An antibody Fv against a Brevundimonas TonB family protein

The target was a TonB family protein from an unclassified Brevundimonas, possibly a single domain of it, with this sequence: MPGGVSGGHVKPDASWSREPRPDFPERASERGVTTGSVELLCTSQSNGTPTNCSVVFELPSGVGFGEAALRSMRSARFSPATVDAGGSHRFTVSFGED

The starting binder was an antibody Fv with these heavy and light chains: VH: EVQLVESGGGLVQPGGSLRLSCAASGFTYDDAEVHWVRQAPGKGLEWVAYIFLPSLFTDYADSVKGRFTISADTSKNTAYLQMNSLRAEDTAVYYCSRLEYDPDSLIFRDYWGQGTLVTVSS VL: DIQMTQSPSSLSASVGDRVTITCRASQAISIQLAWYQQKPGKAPKLLIYAASTLQSGVPSRFSGSGSGTDFTLTISSLQPEDFATYYCQSQSGGFTFGQGTKVEIK

Computed backbone of the complex, before any changes:
């Protein structure tokens, strides 16, 4: 389990049939920011399309990571297992130079 | 456990300078922001600045831009707030806080020091 | 740049009362809104982030709601330890606090 087991945390990471592919934000690159993280909260349509997505937080703020993460949801698809679990899904979109 | 200890507060005349320190210990994860938040006597909280530790990216409230500089020495686990051209309205208790996020466990943590008083008075 | 406006500035309430505090952002911030509690002489304590997510260890009588520009903190049954000042904070485009709401014993 990444970062150690969070006791009682059963939030399933979303699994994807089409993974998000975010572009690294130009504002972040211009300001020398090389890494970032965004947590999103989305629901899904029955075909796996993420919907009603909100930015829970972004680290660092103000350099475009939240927007980039949201845009990447347009072409992403949750797996059938994630859709069948229902409800809202919280997950992280990570940004780095690799 | 994360512990934050501020230091460097004191009495200073208008136009003067002070440097505050925020020493952090007990953390094992580097994806963090360090914030300075101040509170004038009897008043509310005012965000001052932050530094994002992985890239040392900084941002400031409009009220302090050009006068205050936040920095960090990651080898010493310490963030600094250099305050120049101090004014009476800068009188406050200055808190540092550390925002951590572990993307693998999805745990968000917020830690605060106990504050250091800065008094700007003639 | 974002301004956060809380209402009311203060209120008086009795133990057991339901208390509601509102916060309005000057521009949309999605759900990137936190609520803090502060007691005299102490550092603030995070209660809620992402508008409605309770921080670990916060009693379930606290709840948050809202998105966009309008947000609410509710204490369903006020307890003696809840007399404090409450602040909202934007976490989008900066980290602006509201001016605070002092909750006092009636």
């Amino acid at each position: 389990m990444p970062g150690g087991v969070s006791g009682g945390h059963v939030k399933p990471d979303a699994s994807w049939s089409r993974e998000p592919r975010p572009d690294f934000p130009e504002r972040a690159s211009e300001r020398g920011v090389t890494t970032g993280s965004v947590e999103l909260l989305c629901t899904s349509q029955s075909n796996g399309t993420p919907t009603n997505c909100s930015v829970v937080f972004e680290l660092p703020s103000g350099v475009g990571f939240g927007e980039a993460a949201l845009r990447s949801m347009r072409s992403a698809r949750f797996s059938p297992a994630t859709v069948d679990a229902g409800g809202s899904h919280r997950f992280t979109v990570s940004f780095g130079e690799d | 456990e994360v512990q934050l200890v501020e230091s460097g507060g004191g009495l200073v005349q208008p136009g003067g300078s002070l440097r505050l320190s925020c020493a952090a210990s007990g953390f094992t994860y580097d994806d963090a922001e360090v914030h300075w938040v101040r509170q004038a006597p009897g008043k509310g909280l005012e965000w001052v600045a932050y530094i994002f530790l992985p890239s040392l990216f900084t941002d400031y409230a409009d009220s302090v831009k050009g006068r205050f500089t936040i920095s960090a020495d990651t080898s010493k686990n310490t963030a600094y707030l250099q305050m120049n051209s101090l004014r009476a309205e800068d009188t406050a208790v200055y808190y540092c806080s550390r925002l951590e996020y572990d993307p693998d466990s999805l745990i968000f943590r917020d830690y605060w020091g106990q504050g250091t008083l800065v008094t700007v008075s003639s | 740049d974002i301004q956060m406006t809380q209402s009311p500035s203060s209120l008086s309430a009795s133990v057991g009362d339901r208390v509601t505090i509102t916060c309005r952002a000057s521009q949309a911030i999605s759900i990137q809104l936190a609520w803090y509690q502060q007691k005299p002489g102490k550092a603030p304590k995070l209660l809620i982030y992402a508008a409605s997510t309770l921080q670990s260890g916060v009693p379930s009588r606290f709840s948050g709601s809202g998105s966009g520009t309008d947000f609410t903190l509710t204490i369903s049954s006020l307890q003696p330890e809840d007399f404090a000042t409450y602040y909202c904070q934007s976490q989008s485009g900066g980290f602006t606090f509201g001016q605070g709401t002092k909750v006092e014993i009636k």

The site centred on a target strand running from S54 to L59 and the loop that follows it, P60 to V63. At the start, the light chain lay along S54, V55 and V56 and reached S61. The heavy chain covered F57, L59 and P60, and extended to R31 and V33 on one side and E39 and T92 on the other. Numbering is sequential along each chain, rather than by an antibody convention. Binder residues always carry the word heavy or light, and all others belong to the target. Every structure and binding outcome here was computed, and none was measured.

The first candidate, light A50Q/T53S, had a much lower predicted affinity than the starting design. In CDR-L2, light A50 had rested against V56, while light T53 had only grazed R90. The variant could not be placed reliably on the target, so its contacts are unknown. Glutamine may have been too long for the space beside V56, but the two substitutions were not tested separately.

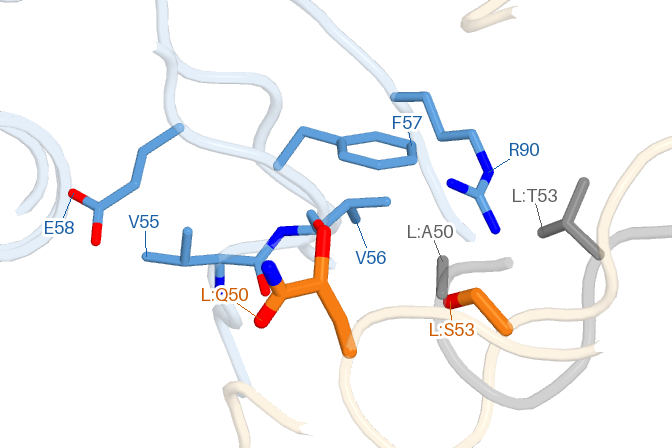
Light A50Q/T53S near target V56, F57 and R90, with old side chains in gray, new ones in orange and target residues in blue. Only one of the repeated predictions is pictured each time, with dashes for its possible hydrogen bonds; some don't hold up in repeat predictions, and the text doesn't count them.

With heavy Y101I, predicted affinity was lower than for the starting design. This CDR-H3 tyrosine had leaned on F57 and hydrogen bonded to E39 and T92. Isoleucine keeps a hydrophobic surface but has no hydroxyl, and the variant's binding mode was uncertain. In this background, those polar links may have helped hold the loop in place.

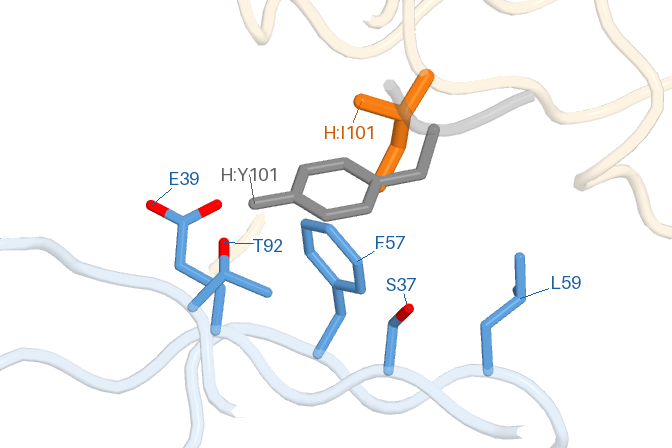
Heavy Y101I laid onto the earlier design's pose, near target E39, F57, L59 and T92.

Heavy F52L/D104P came next, and predicted affinity fell a long way. Heavy F52, in CDR-H2, had covered L59 and P60, whereas heavy D104, in CDR-H3, had no persistent contact. No dependable pose emerged. Leucine changes the shape of the hydrophobic contact, and proline restricts a loop's backbone even without touching the target, so either could have been responsible.

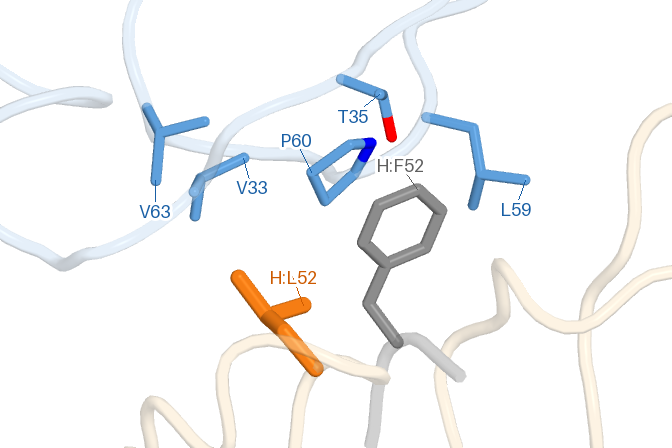
Heavy F52L near target V33, L59 and P60.

Light I31L left predicted affinity essentially unchanged. In CDR-L1, the isoleucine had sat against S54 and V56. Leucine kept those contacts, reached L41 and made a backbone-to-backbone hydrogen bond with V55, while light A50 lost touch with V56. Either aliphatic side chain seemed to suit this stretch of strand, and the starting design stayed in place.

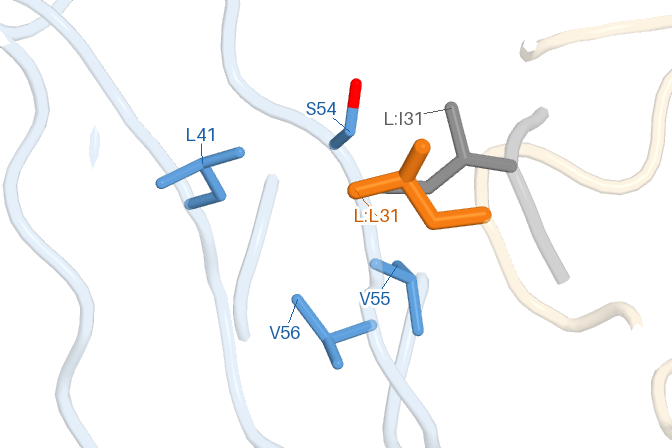
Light I31L beside target L41, S54, V55 and V56.

The candidate heavy F52M/P54N/P103S gave a lower predicted affinity. Heavy F52 had lain over L59 and P60, heavy P54 had brushed T35, and heavy P103 had rested on T92. The model found no trustworthy placement for the variant. Exchanging a ring for a flexible methionine and removing two prolines could have loosened both CDR-H2 and CDR-H3, though no one substitution can be blamed.

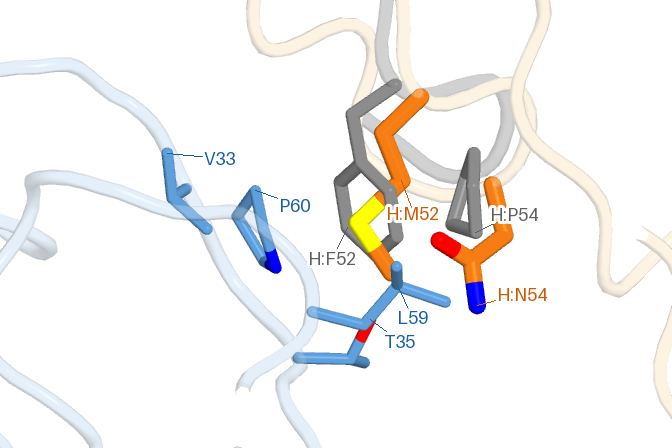
Heavy F52M/P54N laid onto the earlier design's pose, near target V33, T35, L59 and P60.

For heavy E33W with light Y49Q/S92N, predicted affinity was about level with the starting design. The tryptophan in CDR-H1 touched L59, as the glutamate had. Light Q49, in the framework, gave up the tyrosine's contact with V56, and light N92, in CDR-L3, came just within reach of E58. Elsewhere, heavy F57 gained P60 and the backbone of light G93 bonded to S61, but heavy P103 left T92 and light A50 left V56. Gains and losses may have cancelled, and the candidate was not kept.

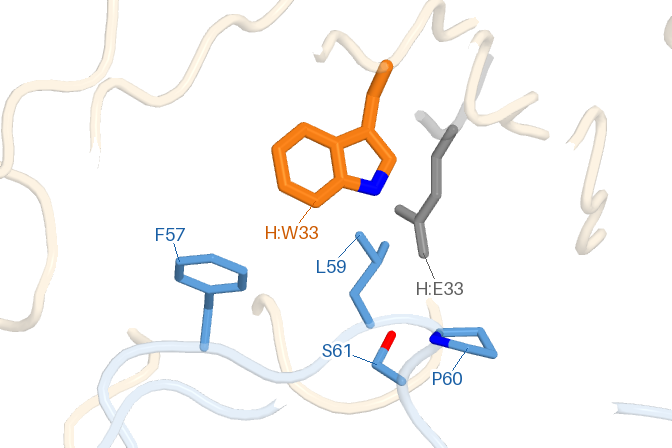
Heavy E33W near target F57, L59, P60 and S61.

Light S30G produced a higher predicted affinity and became the best design so far. The CDR-L1 serine had made only glancing contact with S54 and V55, and glycine made no lasting contact at all. In CDR-H2, heavy F57 added P60 to its neighbours R31, V33 and V63. Glycine might have let the Fv settle a little differently, but the local contacts do not explain the gain.

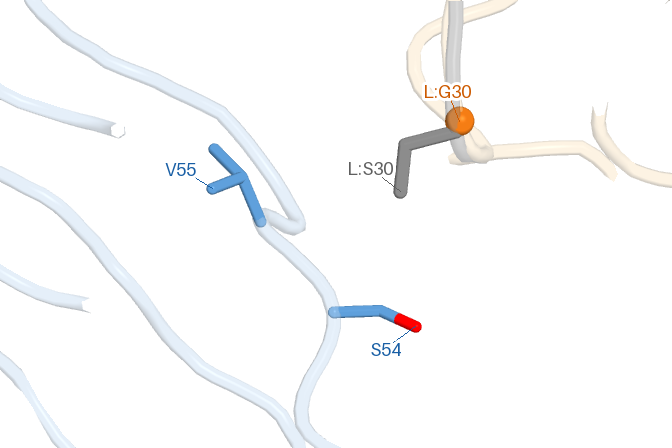
Light S30G beside target S54 and V55.

On that background, heavy Y50K/F57Y with light A50S made no appreciable difference to predicted affinity. Heavy K50, in CDR-H2, kept the tyrosine's hydrogen bond to the S61 backbone and also bonded to its side chain, but no longer covered P60. Heavy Y57 held R31, V33 and V63 while letting go of P60. Light S50 stayed against V56 and bonded to its backbone. Heavy E33, heavy F52 and heavy Y101 picked up P60, V33 and S37, respectively, and light Y49 lost V56. The added hydrogen bonds brought no net benefit, perhaps because they came at the cost of hydrophobic contact, and the substitutions were dropped.

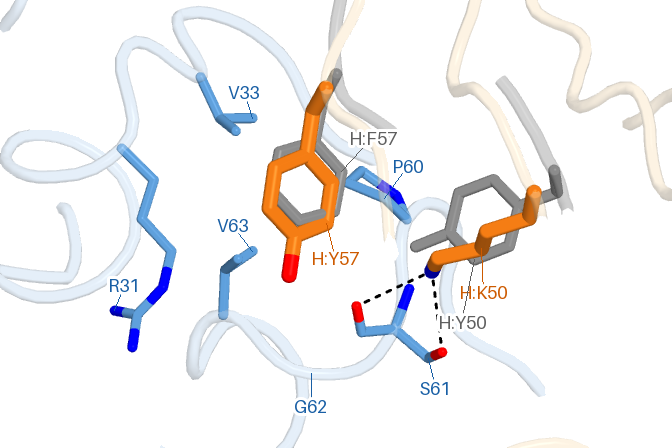
Heavy Y50K/F57Y near target R31, V33, P60, S61 and V63.

Heavy E33Y/L106Q with light S92L moved predicted affinity higher, and all three were carried forward. Where the glutamate had only touched L59, heavy Y33 lay against L59 and P60 and hydrogen bonded to the backbone at E58 and S61. A tyrosine plausibly suits this spot because its ring can cover nonpolar side chains while its hydroxyl reaches exposed backbone. In CDR-H3, heavy Q106 exchanged the leucine's contact with R90 for a hydrogen bond to E39. Light L92 only skimmed E58, S61 and G62, while the backbone of light G93 bonded to S61. Heavy Y50 lost P60, and heavy Y101 lost its bond to T92. The credit belongs to the set as a whole.

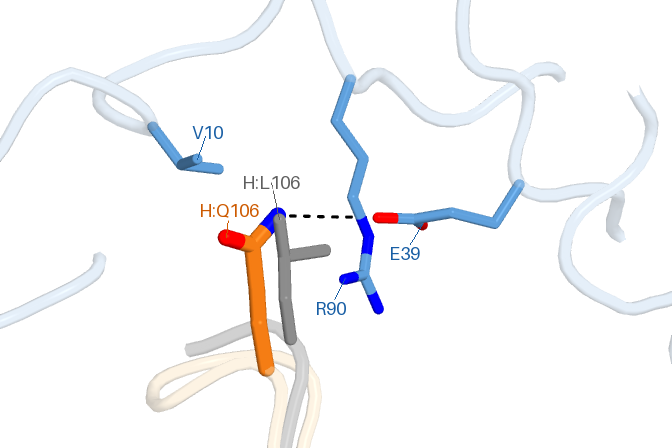
Heavy L106Q near target V10, E39 and R90, with the old binder laid onto the new pose.

Light I31N had a far lower predicted affinity than the best design so far. The isoleucine had by then been resting on S54 and V55, and with asparagine the complex had no well-defined arrangement. Since leucine had been tolerated earlier and asparagine is similar in size, the likely requirement here was hydrophobic character.

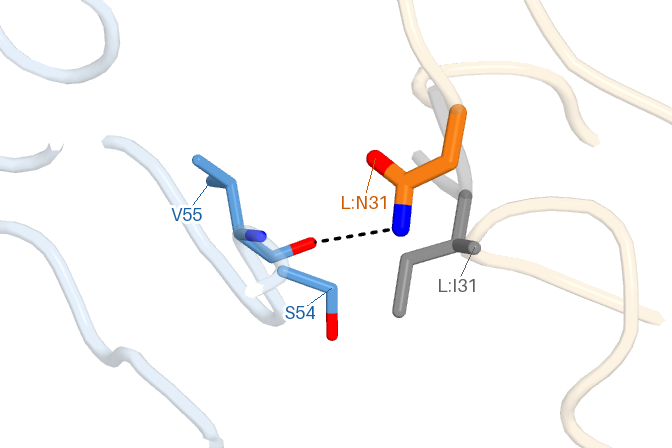
Light I31N beside target S54 and V55.

With heavy F52P, predicted affinity held roughly steady. Proline met L59 and P60 just as phenylalanine had. The backbone of heavy Q106 and the target's R90 became linked by a hydrogen bond, while heavy Y33 lost its bond to the S61 backbone. An aromatic residue was evidently not essential here, and a compact nonpolar ring could serve. The phenylalanine was retained.

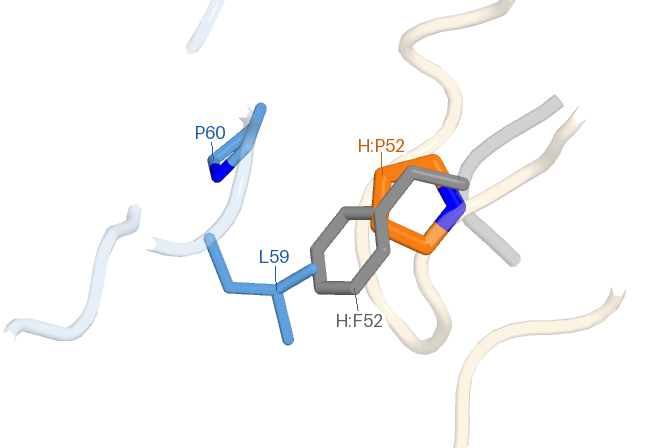
Heavy F52P against target L59 and P60.

The pair heavy F52Y/Y101I had a higher predicted affinity and became the best design so far. Heavy Y52 kept L59 and P60. Heavy I101 gave up the hydrogen bond to E39 and lay against both F57 and L59. The pose shifted: the backbone of heavy T58 bonded to R31, and heavy Q106 rested against E39 instead of bonding to it, with a backbone hydrogen bond to R90. Recall that heavy Y101I alone had lowered predicted affinity in the starting design. By now the tyrosine's bond to T92 was already gone and heavy Q106 was beside E39, which may have made the hydroxyl dispensable. Heavy F52Y could also have supplied the gain.

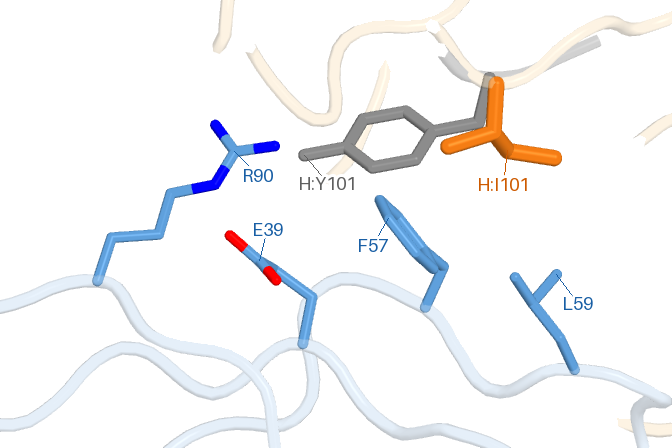
Heavy Y101I near target E39, F57, L59 and R90.

Light Q91R, in CDR-L3, came out with lower predicted affinity and was set aside. Both glutamine and arginine bonded to S61 through their own backbone, so the new charge found no target partner. Heavy Y50 lost its bond to the S61 backbone, and light Y49 lost V56. The longer side chain may have disturbed its neighbours in this background.

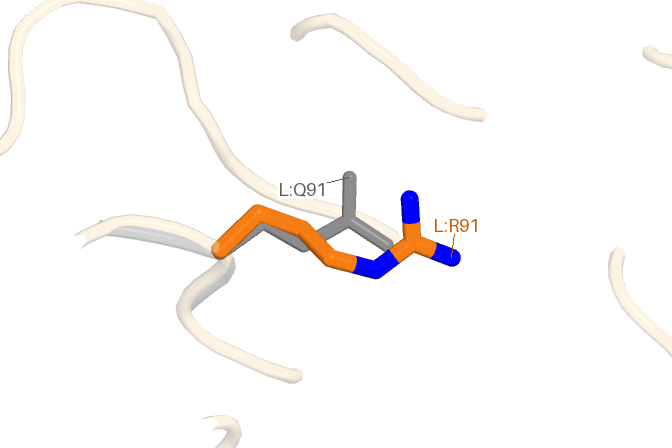
Light Q91R, with no target residue close enough to be drawn.

For heavy D31P/Y33H with light Y49F, predicted affinity was much lower. In CDR-H1, heavy P31 made fuller contact with L59 than the aspartate had. Heavy H33 still touched L59 but lacked the tyrosine's bonds to the E58 and S61 backbone. Light F49 kept V56 but, without a hydroxyl, lost a bond to R90. The pose moved, with heavy Y52 bonding to T35 and light F95 meeting S61, while the bonds from heavy T58 to R31 and from light Q32 to E58 disappeared. The new contacts apparently could not repay the lost polar anchors, although the three substitutions cannot be disentangled.

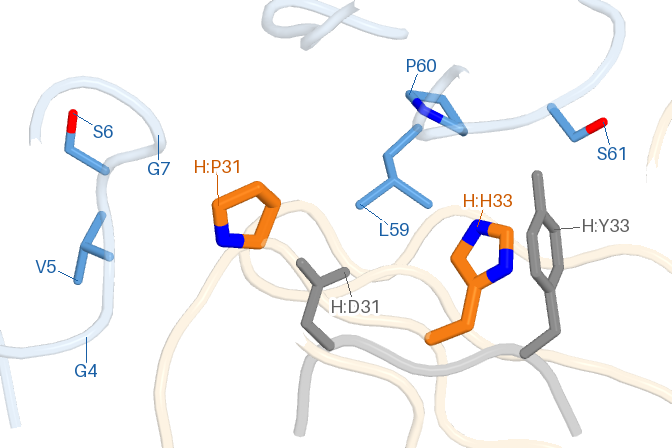
Heavy D31P/Y33H near target L59, P60 and S61.

Light G30S/Y49Q/Q91R gave a higher predicted affinity than the best design so far, and was kept. The restored light S30 now sat against V55 and hydrogen bonded to its backbone. Light Q49 gave up both V56 and R90, and light R91 kept the backbone bond to S61. Light I31 moved from V55 to V56, and heavy Q106 and light Q32 both gained contact with F57. Heavy Y33 lost its bond to the E58 backbone, and heavy Y50 its bond to the S61 backbone. Light Q91R alone had been unfavourable, and glycine had once beaten serine at light 30, so the benefit probably depended on the combination and its surroundings.

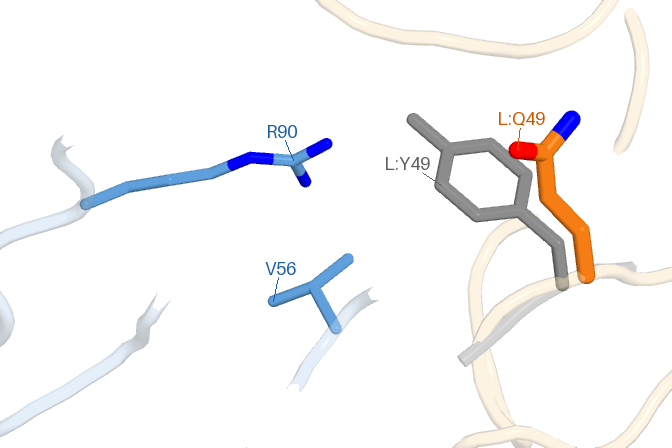
Light Y49Q near target V56 and R90.

That candidate was the best overall, with a confidently modelled interface and a much higher predicted affinity than the start. It carried heavy E33Y/F52Y/Y101I/L106Q and light Y49Q/Q91R/S92L, with light 30 back at its original serine.

Its sequences were: VH: EVQLVESGGGLVQPGGSLRLSCAASGFTYDDAYVHWVRQAPGKGLEWVAYIYLPSLFTDYADSVKGRFTISADTSKNTAYLQMNSLRAEDTAVYYCSRLEIDPDSQIFRDYWGQGTLVTVSS VL: DIQMTQSPSSLSASVGDRVTITCRASQAISIQLAWYQQKPGKAPKLLIQAASTLQSGVPSRFSGSGSGTDFTLTISSLQPEDFATYYCQSRLGGFTFGQGTKVEIK

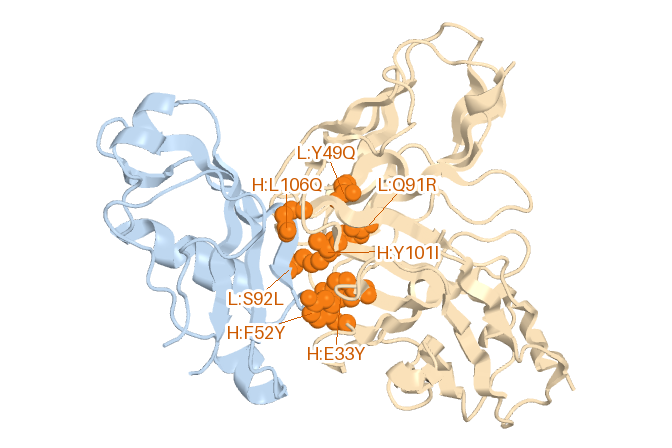
The whole final complex, with the target in pale blue, the binder in pale orange and side chains that differ from the start as orange spheres.

So what does this target want from a binder? The predictions favour hydrophobic cover along the strand and loop from V55 to P60. That meant an aliphatic residue at light 31 beside S54 and V56, a ring at heavy 52 over L59 and P60, and an aromatic residue at heavy 57 against R31, V33 and V63. Heavy F108 covered the target's F57, and isoleucine at heavy 101 suited L59 once the surrounding positions had changed.

They also favour hydrogen bonds around that cover, many involving backbone. Tyrosine at heavy 33 combined contact with L59 and a bond to S61, which the backbone at light 91 and light 93 also held. Serine at light 30 bonded to V55, glutamine at light 32 to E58, and the backbone at heavy 58 to R31, while glutamine at heavy 106 spanned E39, F57 and R90.

The clearest thing to avoid, on these predictions, is a polar residue such as asparagine at light 31. With less certainty, because they came in groups, the predictions argue against a long side chain at light 50, histidine at heavy 33, leucine or methionine at heavy 52, and moving prolines into or out of the heavy loops that flank them. Extra hydrogen bonds did not reliably raise predicted affinity, and the choices at heavy 101, light 30 and light 91 were favoured only in the right company.